Engineer: The target is a bacterial ATP-dependent DNA helicase RecG C-terminal domain-containing protein.

Target sequence: MKMQHFDLCPIPSSNISDLNLALFIYEYLPQAVSQEILEQNERTVNEQLAATKMIASVDEPIPTVLGILTIGKRPQDFLHGAYIQFLRIDGNELTDEIFDSEEIRGAISDQIRRLDEKLMGHNRVAVDITSGPIEKRTADYPLEALQQITRNAIMHRTYEGTHAPVRVNWFNNRIEILSPGGVFGGVTKDNFGDPGATDYRNPNLAEAMRTLGFVQRFGMGIPIARRLLSKNGNAEPNFSLLDTFINVTIYRNDRNDS

Starting minibinder: SDGEVAGMTKAQLRARYREVAKEMAYQESDDDRPFVAPLVAIARVLASRSSPADRRRMERAIARGQEGTPEGIALLIFTIWALLNK

Folding the sequences together gives this model.
Amino acid sequence: MKMQHFDLCPIPSSNISDLNLALFIYEYLPQAVSQEILEQNERTVNEQLAATKMIASVDEPIPTVLGILTIGKRPQDFLHGAYIQFLRIDGNELTDEIFDSEEIRGAISDQIRRLDEKLMGHNRVAVDITSGPIEKRTADYPLEALQQITRNAIMHRTYEGTHAPVRVNWFNNRIEILSPGGVFGGVTKDNFGDPGATDYRNPNLAEAMRTLGFVQRFGMGIPIARRLLSKNGNAEPNFSLLDTFINVTIYRNDRNDS
Amino acid sequence: SDGEVAGMTKAQLRARYREVAKEMAYQESDDDRPFVAPLVAIARVLASRSSPADRRRMERAIARGQEGTPEGIALLIFTIWALLNK
């Protein structure tokens, strides 16, 4: 008997009223369904929810884990660890002073947008006008690389059996991104981050995040991030792959600003 | 009153709908009921410009939305969206 992925499991304690249907119709549905189909579509709301796997079925309209994560009003009422803890630390150790902290909650798209604001707000850009005839702009981190790596953590983390969030710890010299759950399925220490070396703990969440435009097709997020880091002059990221969590360390660009 | 929506083009109604739906989607409250009146205003204009079948569909959705239940309000917003995309 095949086991169903956790992201399609119904949450029996939830019901349709736990879904933010305005969010579903405003954000998700226009990107999930072509304009031609929308123009001819006679589907009910429950049929659209079932077709997008946000509920178990039309006949048993119980939200799935996917539904709660992507369009839930308060996903954390059902999946207690389904949030991001962000820290900006004035130093290179967790015991140093914290400038900024936030527990980023809500549906996945809300979490990603709030995290992107933090990533943008703390990422410094140096401007070099002395090296050549054209102004050069070099960030401490390429923003798209940070986005790919943090979204990868959100997509691949375990949502089952833990209260642990994704943690983003922004030190003076590096960013550490910790996600609950080890590597999954056919992904190993030897192939982690390779193009095409993909297996999904949450394949339906991955599809929803692709539909919303947050992640790349075909497992290209980590390869793209590594290329962007190299192009920006950052060191190679470090991947610490443990049985129960993954820690990705991204080092600040140590450029000479003179 | 919502007489201002009565003269709107379909494009203007779509913009008004998106404004209301965005506010509803991102509200801090769980209470959708304050959005029923502005949605009904849009829905009535669309119904008046629609085929008899679409008018009946919209009239049912309005009645359900005015009950104030989450399911009824969802049917109302979905029906407005569907008719705006027709």
């Amino acid at each position: 008997m095949k086991m169903q992925h956790f992201d399609l499991c119904p949450i029996p304690s939830s019901n349709i009223s736990d879904l933010n249907l305005a969010l579903f119709i405003y954000e998700y549905l226009p990107q999930a369904v072509s304009q031609e189909i929308l123009e001819q579509n006679e589907r009910t709301v429950n049929e659209q929810l079932a077709a997008t796997k946000m509920i178990a079925s039309v006949d048993e309209p119980i939200p799935t884990v996917l539904g709660i994560l992507t369009i839930g009003k308060r996903p954390q009422d059902f999946l207690h660890g389904a949030y991001i803890q962000f820290l900006r630390i004035d130093g290179n150790e967790l015991t140093d002073e914290i400038f900024d902290s936030e527990e980023i909650r809500g549906a996945i798209s809300d979490q990603i947008r709030r995290l992107d604001e933090k990533l943008m707000g703390h990422n410094r850009v140096a401007v070099d006008i002395t090296s050549g005839p054209i102004e050069k702009r070099t960030a401490d981190y390429p923003l798209e690389a940070l986005q790919q790596i943090t979204r990868n953590a959100i997509m691949h983390r375990t949502y089952e059996g833990t209260h642990a969030p994704v943690r983003v710890n922004w030190f003076n010299n590096r960013i550490e991104i910790l996600s609950p759950g080890g590597v999954f399925g056919g992904v190993t220490k030897d192939n982690f981050g390779d193009p095409g070396a993909t297996d999904y703990r949450n394949p339906n969440l991955a599809e929803a995040m692709r539909t919303l435009g947050f992640v790349q097709r075909f497992g290209m997020g980590i390869p793209i991030a590594r290329r962007l880091l190299s192009k920006n002059g950052n060191a190679e990221p470090n991947f610490s792959l443990l049985d129960t969590f993954i820690n990705v360390t991204i080092y600040r660009n140590d450029r000479n600003d003179s | 009153s919502d007489g201002e929506v009565a003269g709107m083009t379909k494009a203007q109604l779509r913009a008004r709908y998106r404004e209301v739906a965005k506010e509803m989607a991102y509200q801090e409250s769980d209470d959708d009921r304050p959005f029923v009146a502005p949605l009904v205003a849009i829905a009535r204009v669309l119904a008046s410009r629609s085929s008899p079948a679409d008018r009946r569909r919209m009239e049912r959705a309005i009645a359900r939305g005015q009950e104030g239940t989450p399911e009824g309000i969802a049917l109302l917003i979905f029906t407005i969206w569907a008719l705006l995309n027709k």

Analyst: Every structure and effect discussed here is a computed prediction, not a measurement.

Engineer: What does K to M at position 22, in the binder's second helix, do?

Analyst: It is predicted to impair binding severely, so the starting design remains the running best. The lysine lies against target Y26, whereas with methionine the binder cannot be placed reliably. Lysine's charge may matter, but there is no trustworthy structure to confirm that.

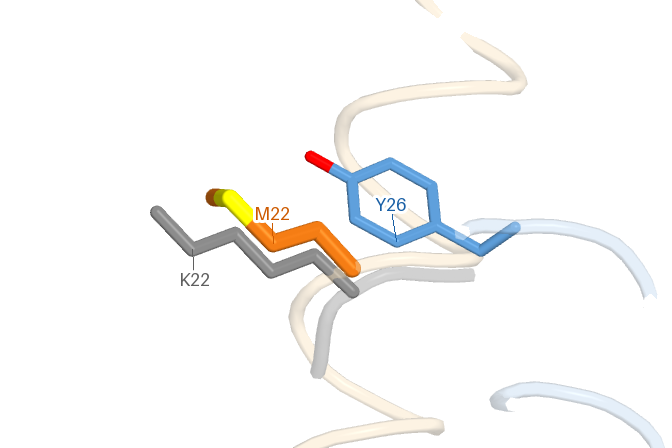
K to M at binder position 22 beside target Y26, with the old side chain gray, the new one orange and target residues blue. Throughout, dashed lines are the polar contacts of just the one model drawn; a bond that most other predictions lack is treated as absent in the text.

Engineer: What about I to L at position 77, in the fifth helix?

Analyst: This design is expected to be a stronger binder and becomes the running best. Both side chains rest on target A22 and I25, so the contacts do not explain the gain.

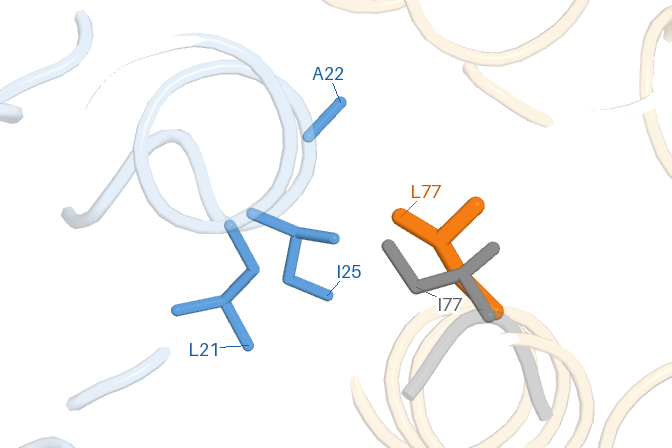
I to L at binder position 77, with target L21, A22 and I25.

Engineer: Keeping L77, what happens with F to Q at position 78, next door?

Analyst: Predicted binding is about the same, and F78 stays. Its ring touches target I25, R43, T44, V45 and Q48, while glutamine keeps only I25. Binder Y26 also stops packing against target E27. The ring's broad coverage apparently adds little.

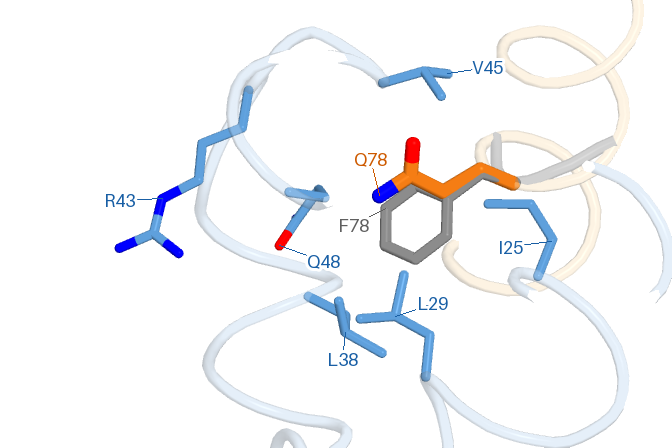
F to Q at binder position 78, with the old binder overlaid on the new pose and target I25, L29, L38, R43, V45 and Q48 shown.

Engineer: And W to N at position 81, further along that helix?

Analyst: That gives a weaker predicted binder, so W81 is retained. Tryptophan spans target I25, L29 and L38, but asparagine only grazes I25. Elsewhere, binder A21 gains contact with target Y26, and binder Y26 loses its packing against target E27. A small polar side chain probably cannot cover this hydrophobic patch.

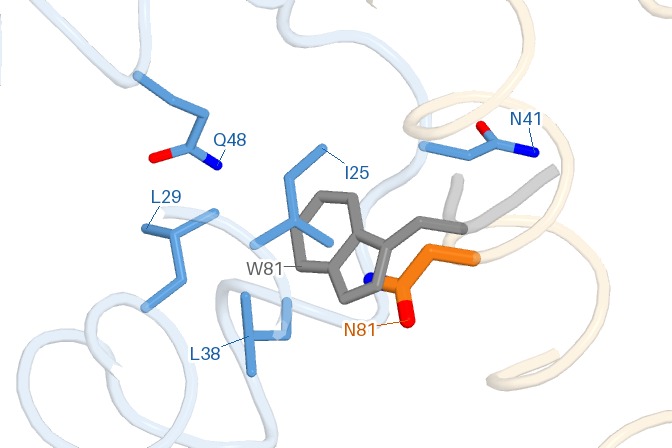
W to N at binder position 81, with target I25, L29, L38, N41 and Q48.

Engineer: How does K to E at position 86, the binder's C-terminus, fare?

Analyst: Binding is predicted to be essentially unchanged, and the mutation is dropped. Either residue only brushes target E39, which may be why reversing the charge matters so little. Binder F78 also loses contact with target I25.

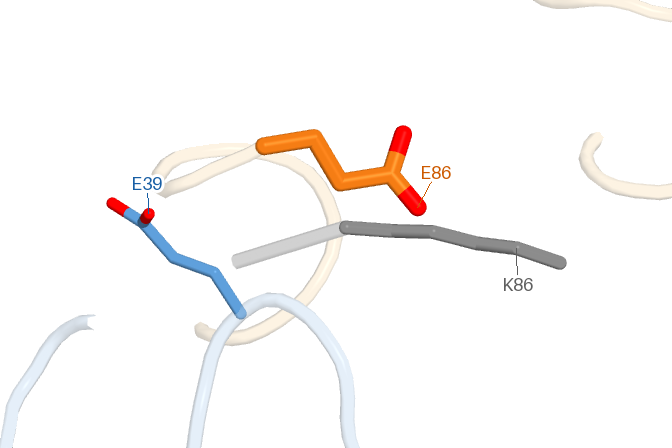
K to E at binder position 86, near target E39.

Engineer: What comes of R to H at position 18, in the second helix?

Analyst: It is predicted to improve binding, and H18 joins L77 in the running best. Arginine leans on target Y26; histidine keeps that contact and adds a hydrogen bond to it. Binder A21 settles against the same tyrosine. The gain could come from the bond or from a shorter side chain letting the helix fit more closely.

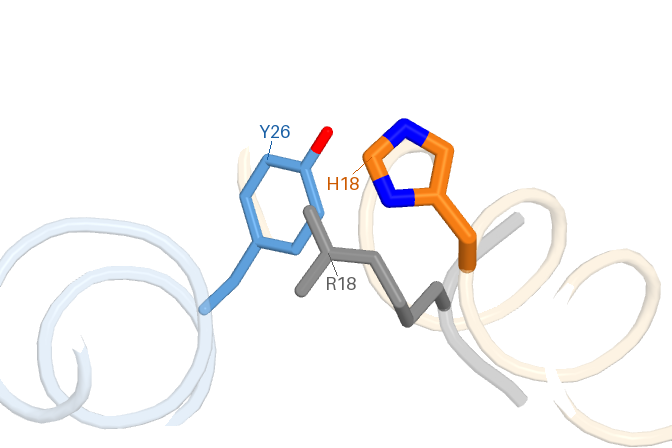
R to H at binder position 18, beside target Y26.

Engineer: One helical turn along, what about A to S at position 21?

Analyst: The design is expected to be a weaker binder, so alanine stays. Its methyl group sits against target Y26, which serine hardly reaches. Binder W81 gains contact with target I25, while binder A74 loses target V45. A polar hydroxyl seems poorly suited to this spot by the ring.

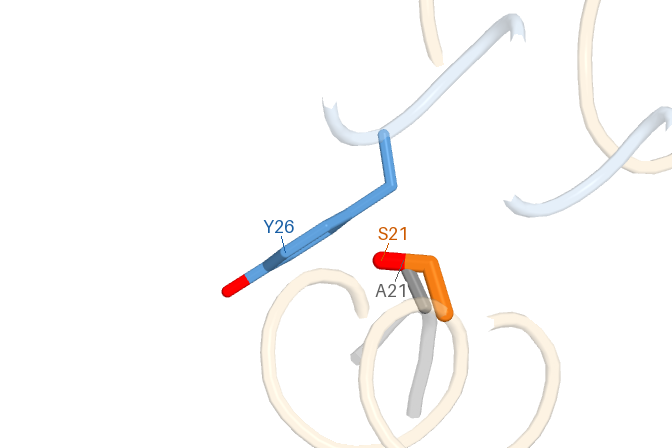
A to S at binder position 21, beside target Y26.

Engineer: With H18 now present, what does F to Q at position 78 do?

Analyst: Again, predicted binding hardly moves, and the running best stands. Here phenylalanine contacts target I25, L29 and Q48. Glutamine keeps I25 and L29 and hydrogen bonds to the backbone of target R43. Binder R57 gains hydrogen bonds to the backbone of target L38 and E39, and binder A82 meets that L38. These additions may only offset the loss of nonpolar surface.

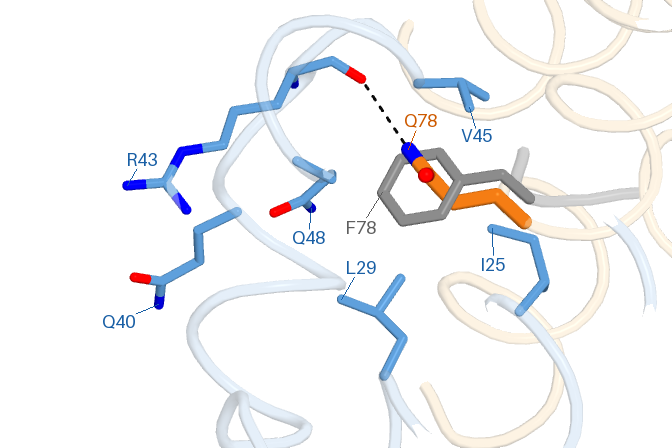
F to Q at binder position 78, with target I25, L29, Q40, R43, V45 and Q48.

Engineer: And F to W at position 78?

Analyst: It is expected to bind about equally well and is not adopted. Tryptophan keeps phenylalanine's partners, adds target T44 and V45, and hydrogen bonds to the backbone of target R43. The binder also shifts: among other changes, its D32 forms a salt bridge with target K73, while its A21 and A25 leave target Y26. The larger ring appears to trade contacts in one place for contacts in another.

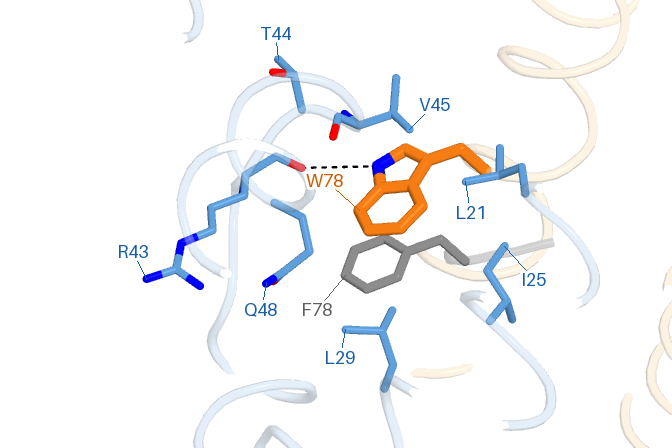
F to W at binder position 78, with target L21, I25, L29, R43, T44, V45 and Q48.

Engineer: What about F to L at position 78?

Analyst: This mutation is predicted to improve binding, so L78 enters the running best. Leucine keeps target I25 and exchanges L29 and Q48 for V45. Binder R57 gains hydrogen bonds to the backbone of target L38 and E39, binder W81 gains a backbone hydrogen bond with target Q35, and binder E71 loses target I16. Glutamine brings the same R57 bonds without benefit, so leucine's compact, nonpolar shape plausibly contributes.

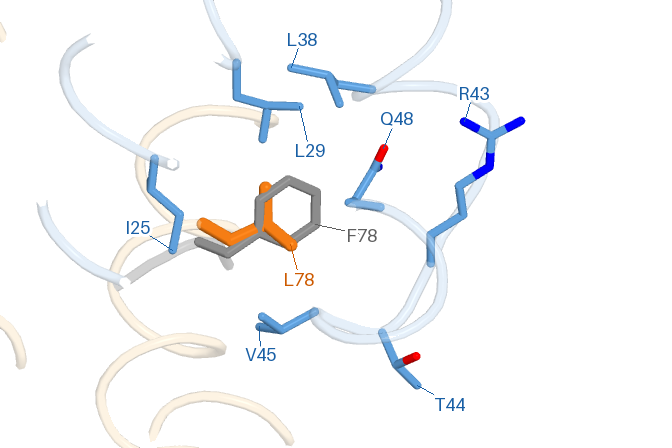
F to L at binder position 78, with target I25, L29, L38, R43, T44, V45 and Q48.

Engineer: Back in the second helix, how does H to I at position 18 compare?

Analyst: No appreciable change in binding is predicted, and H18 stays. In the running best, histidine touches target Y26 without the earlier hydrogen bond, and isoleucine only skims it. Binder R57 gains a hydrogen bond to the backbone of target N41, while binder W81 loses packing against target Q35. Histidine's particular chemistry therefore seems dispensable here.

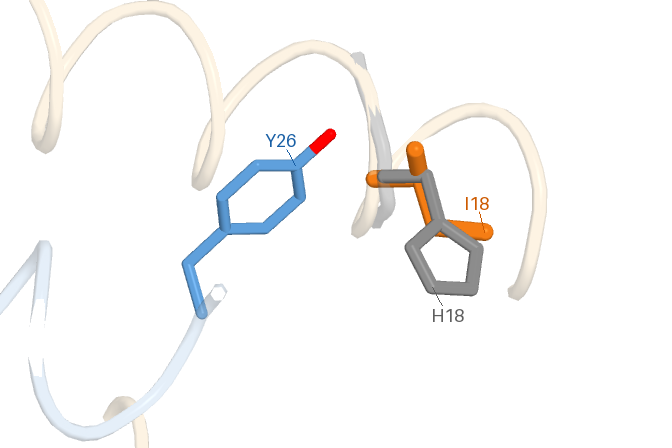
H to I at binder position 18, beside target Y26.

Engineer: What does E to D at position 71, in the fifth helix, do?

Analyst: Expected binding stays level, so E71 is kept. Both acids make only glancing contact with target V45, suggesting that a shorter side chain has little to lose or gain.

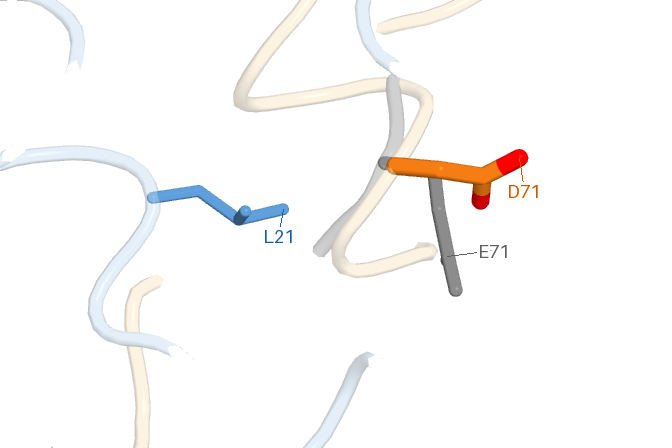
E to D at binder position 71, with target L21.

Engineer: And L to N at position 77?

Analyst: The design is expected to be neither stronger nor weaker, and L77 remains. Leucine contacts target A22 and I25, whereas asparagine keeps only I25, and binder L78 loses its own contact with I25. Since a polar residue is tolerated, leucine's earlier advantage may reflect shape: unlike isoleucine, neither leucine nor asparagine branches right beside the backbone.

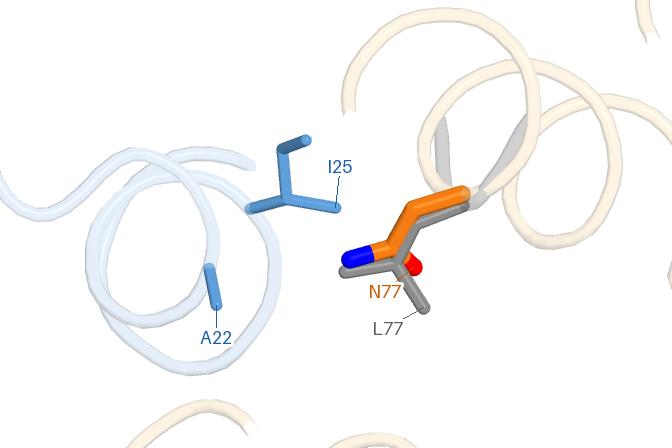
L to N at binder position 77, with target A22 and I25.

Engineer: What about Y to F at position 26, in the binder's second helix?

Analyst: Predicted binding is much the same, so the tyrosine stays. Phenylalanine still lies against target L23 and Y26 but loses both the packing and the hydrogen bond with target E27. The hydroxyl seems to add little, perhaps because water competes for that bond.

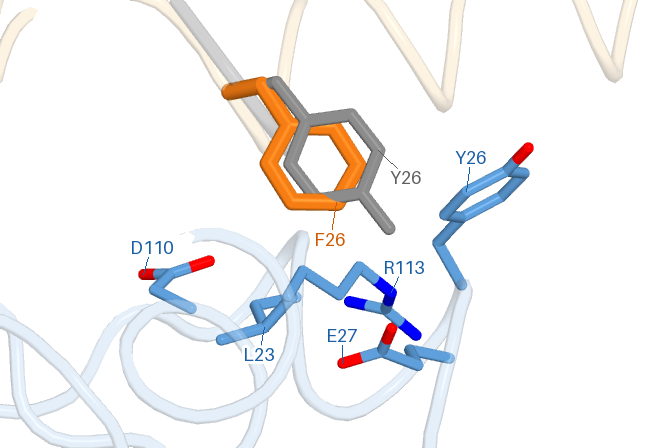
Y to F at binder position 26, with target L23, Y26, E27, D110 and R113.

Engineer: Which design is best overall?

Analyst: The one combining R to H at position 18, I to L at position 77 and F to L at position 78. It is expected to be a much stronger binder than the starting design, and its interface is predicted with confidence.

Final sequence: SDGEVAGMTKAQLRARYHEVAKEMAYQESDDDRPFVAPLVAIARVLASRSSPADRRRMERAIARGQEGTPEGIALLLLTIWALLNK

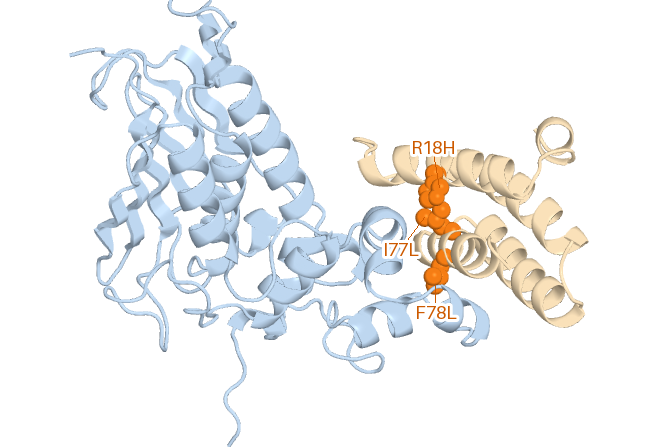
The final complex, with the target pale blue, the binder pale orange and side chains that differ from the start as orange spheres.

Engineer: So what does this target want from a binder?

Analyst: The predictions favor two main contact helices. The binder's second helix surrounds target Y26 using positions 18, 21, 22, 25 and 26. It does best with lysine at 22 and a small nonpolar alanine at 21. Histidine is preferred to arginine at 18, with isoleucine a comparable substitute, and either tyrosine or phenylalanine serves at 26.

The fifth helix covers the hydrophobic surface around target I25, L38 and V45. There the predictions favor a large tryptophan at 81, a compact leucine at 78, and leucine over isoleucine at 77, where asparagine is also tolerated. Modelled salt bridges from binder D30 to target R74 and binder R60 to target E42 add to the interface, though no mutation tests them.

The substitutions to avoid, on these predictions, are methionine at 22 above all, serine at 21 and asparagine at 81. Extra bulk at 78 and the mutations at peripheral positions 71 and 86 bring no expected gain.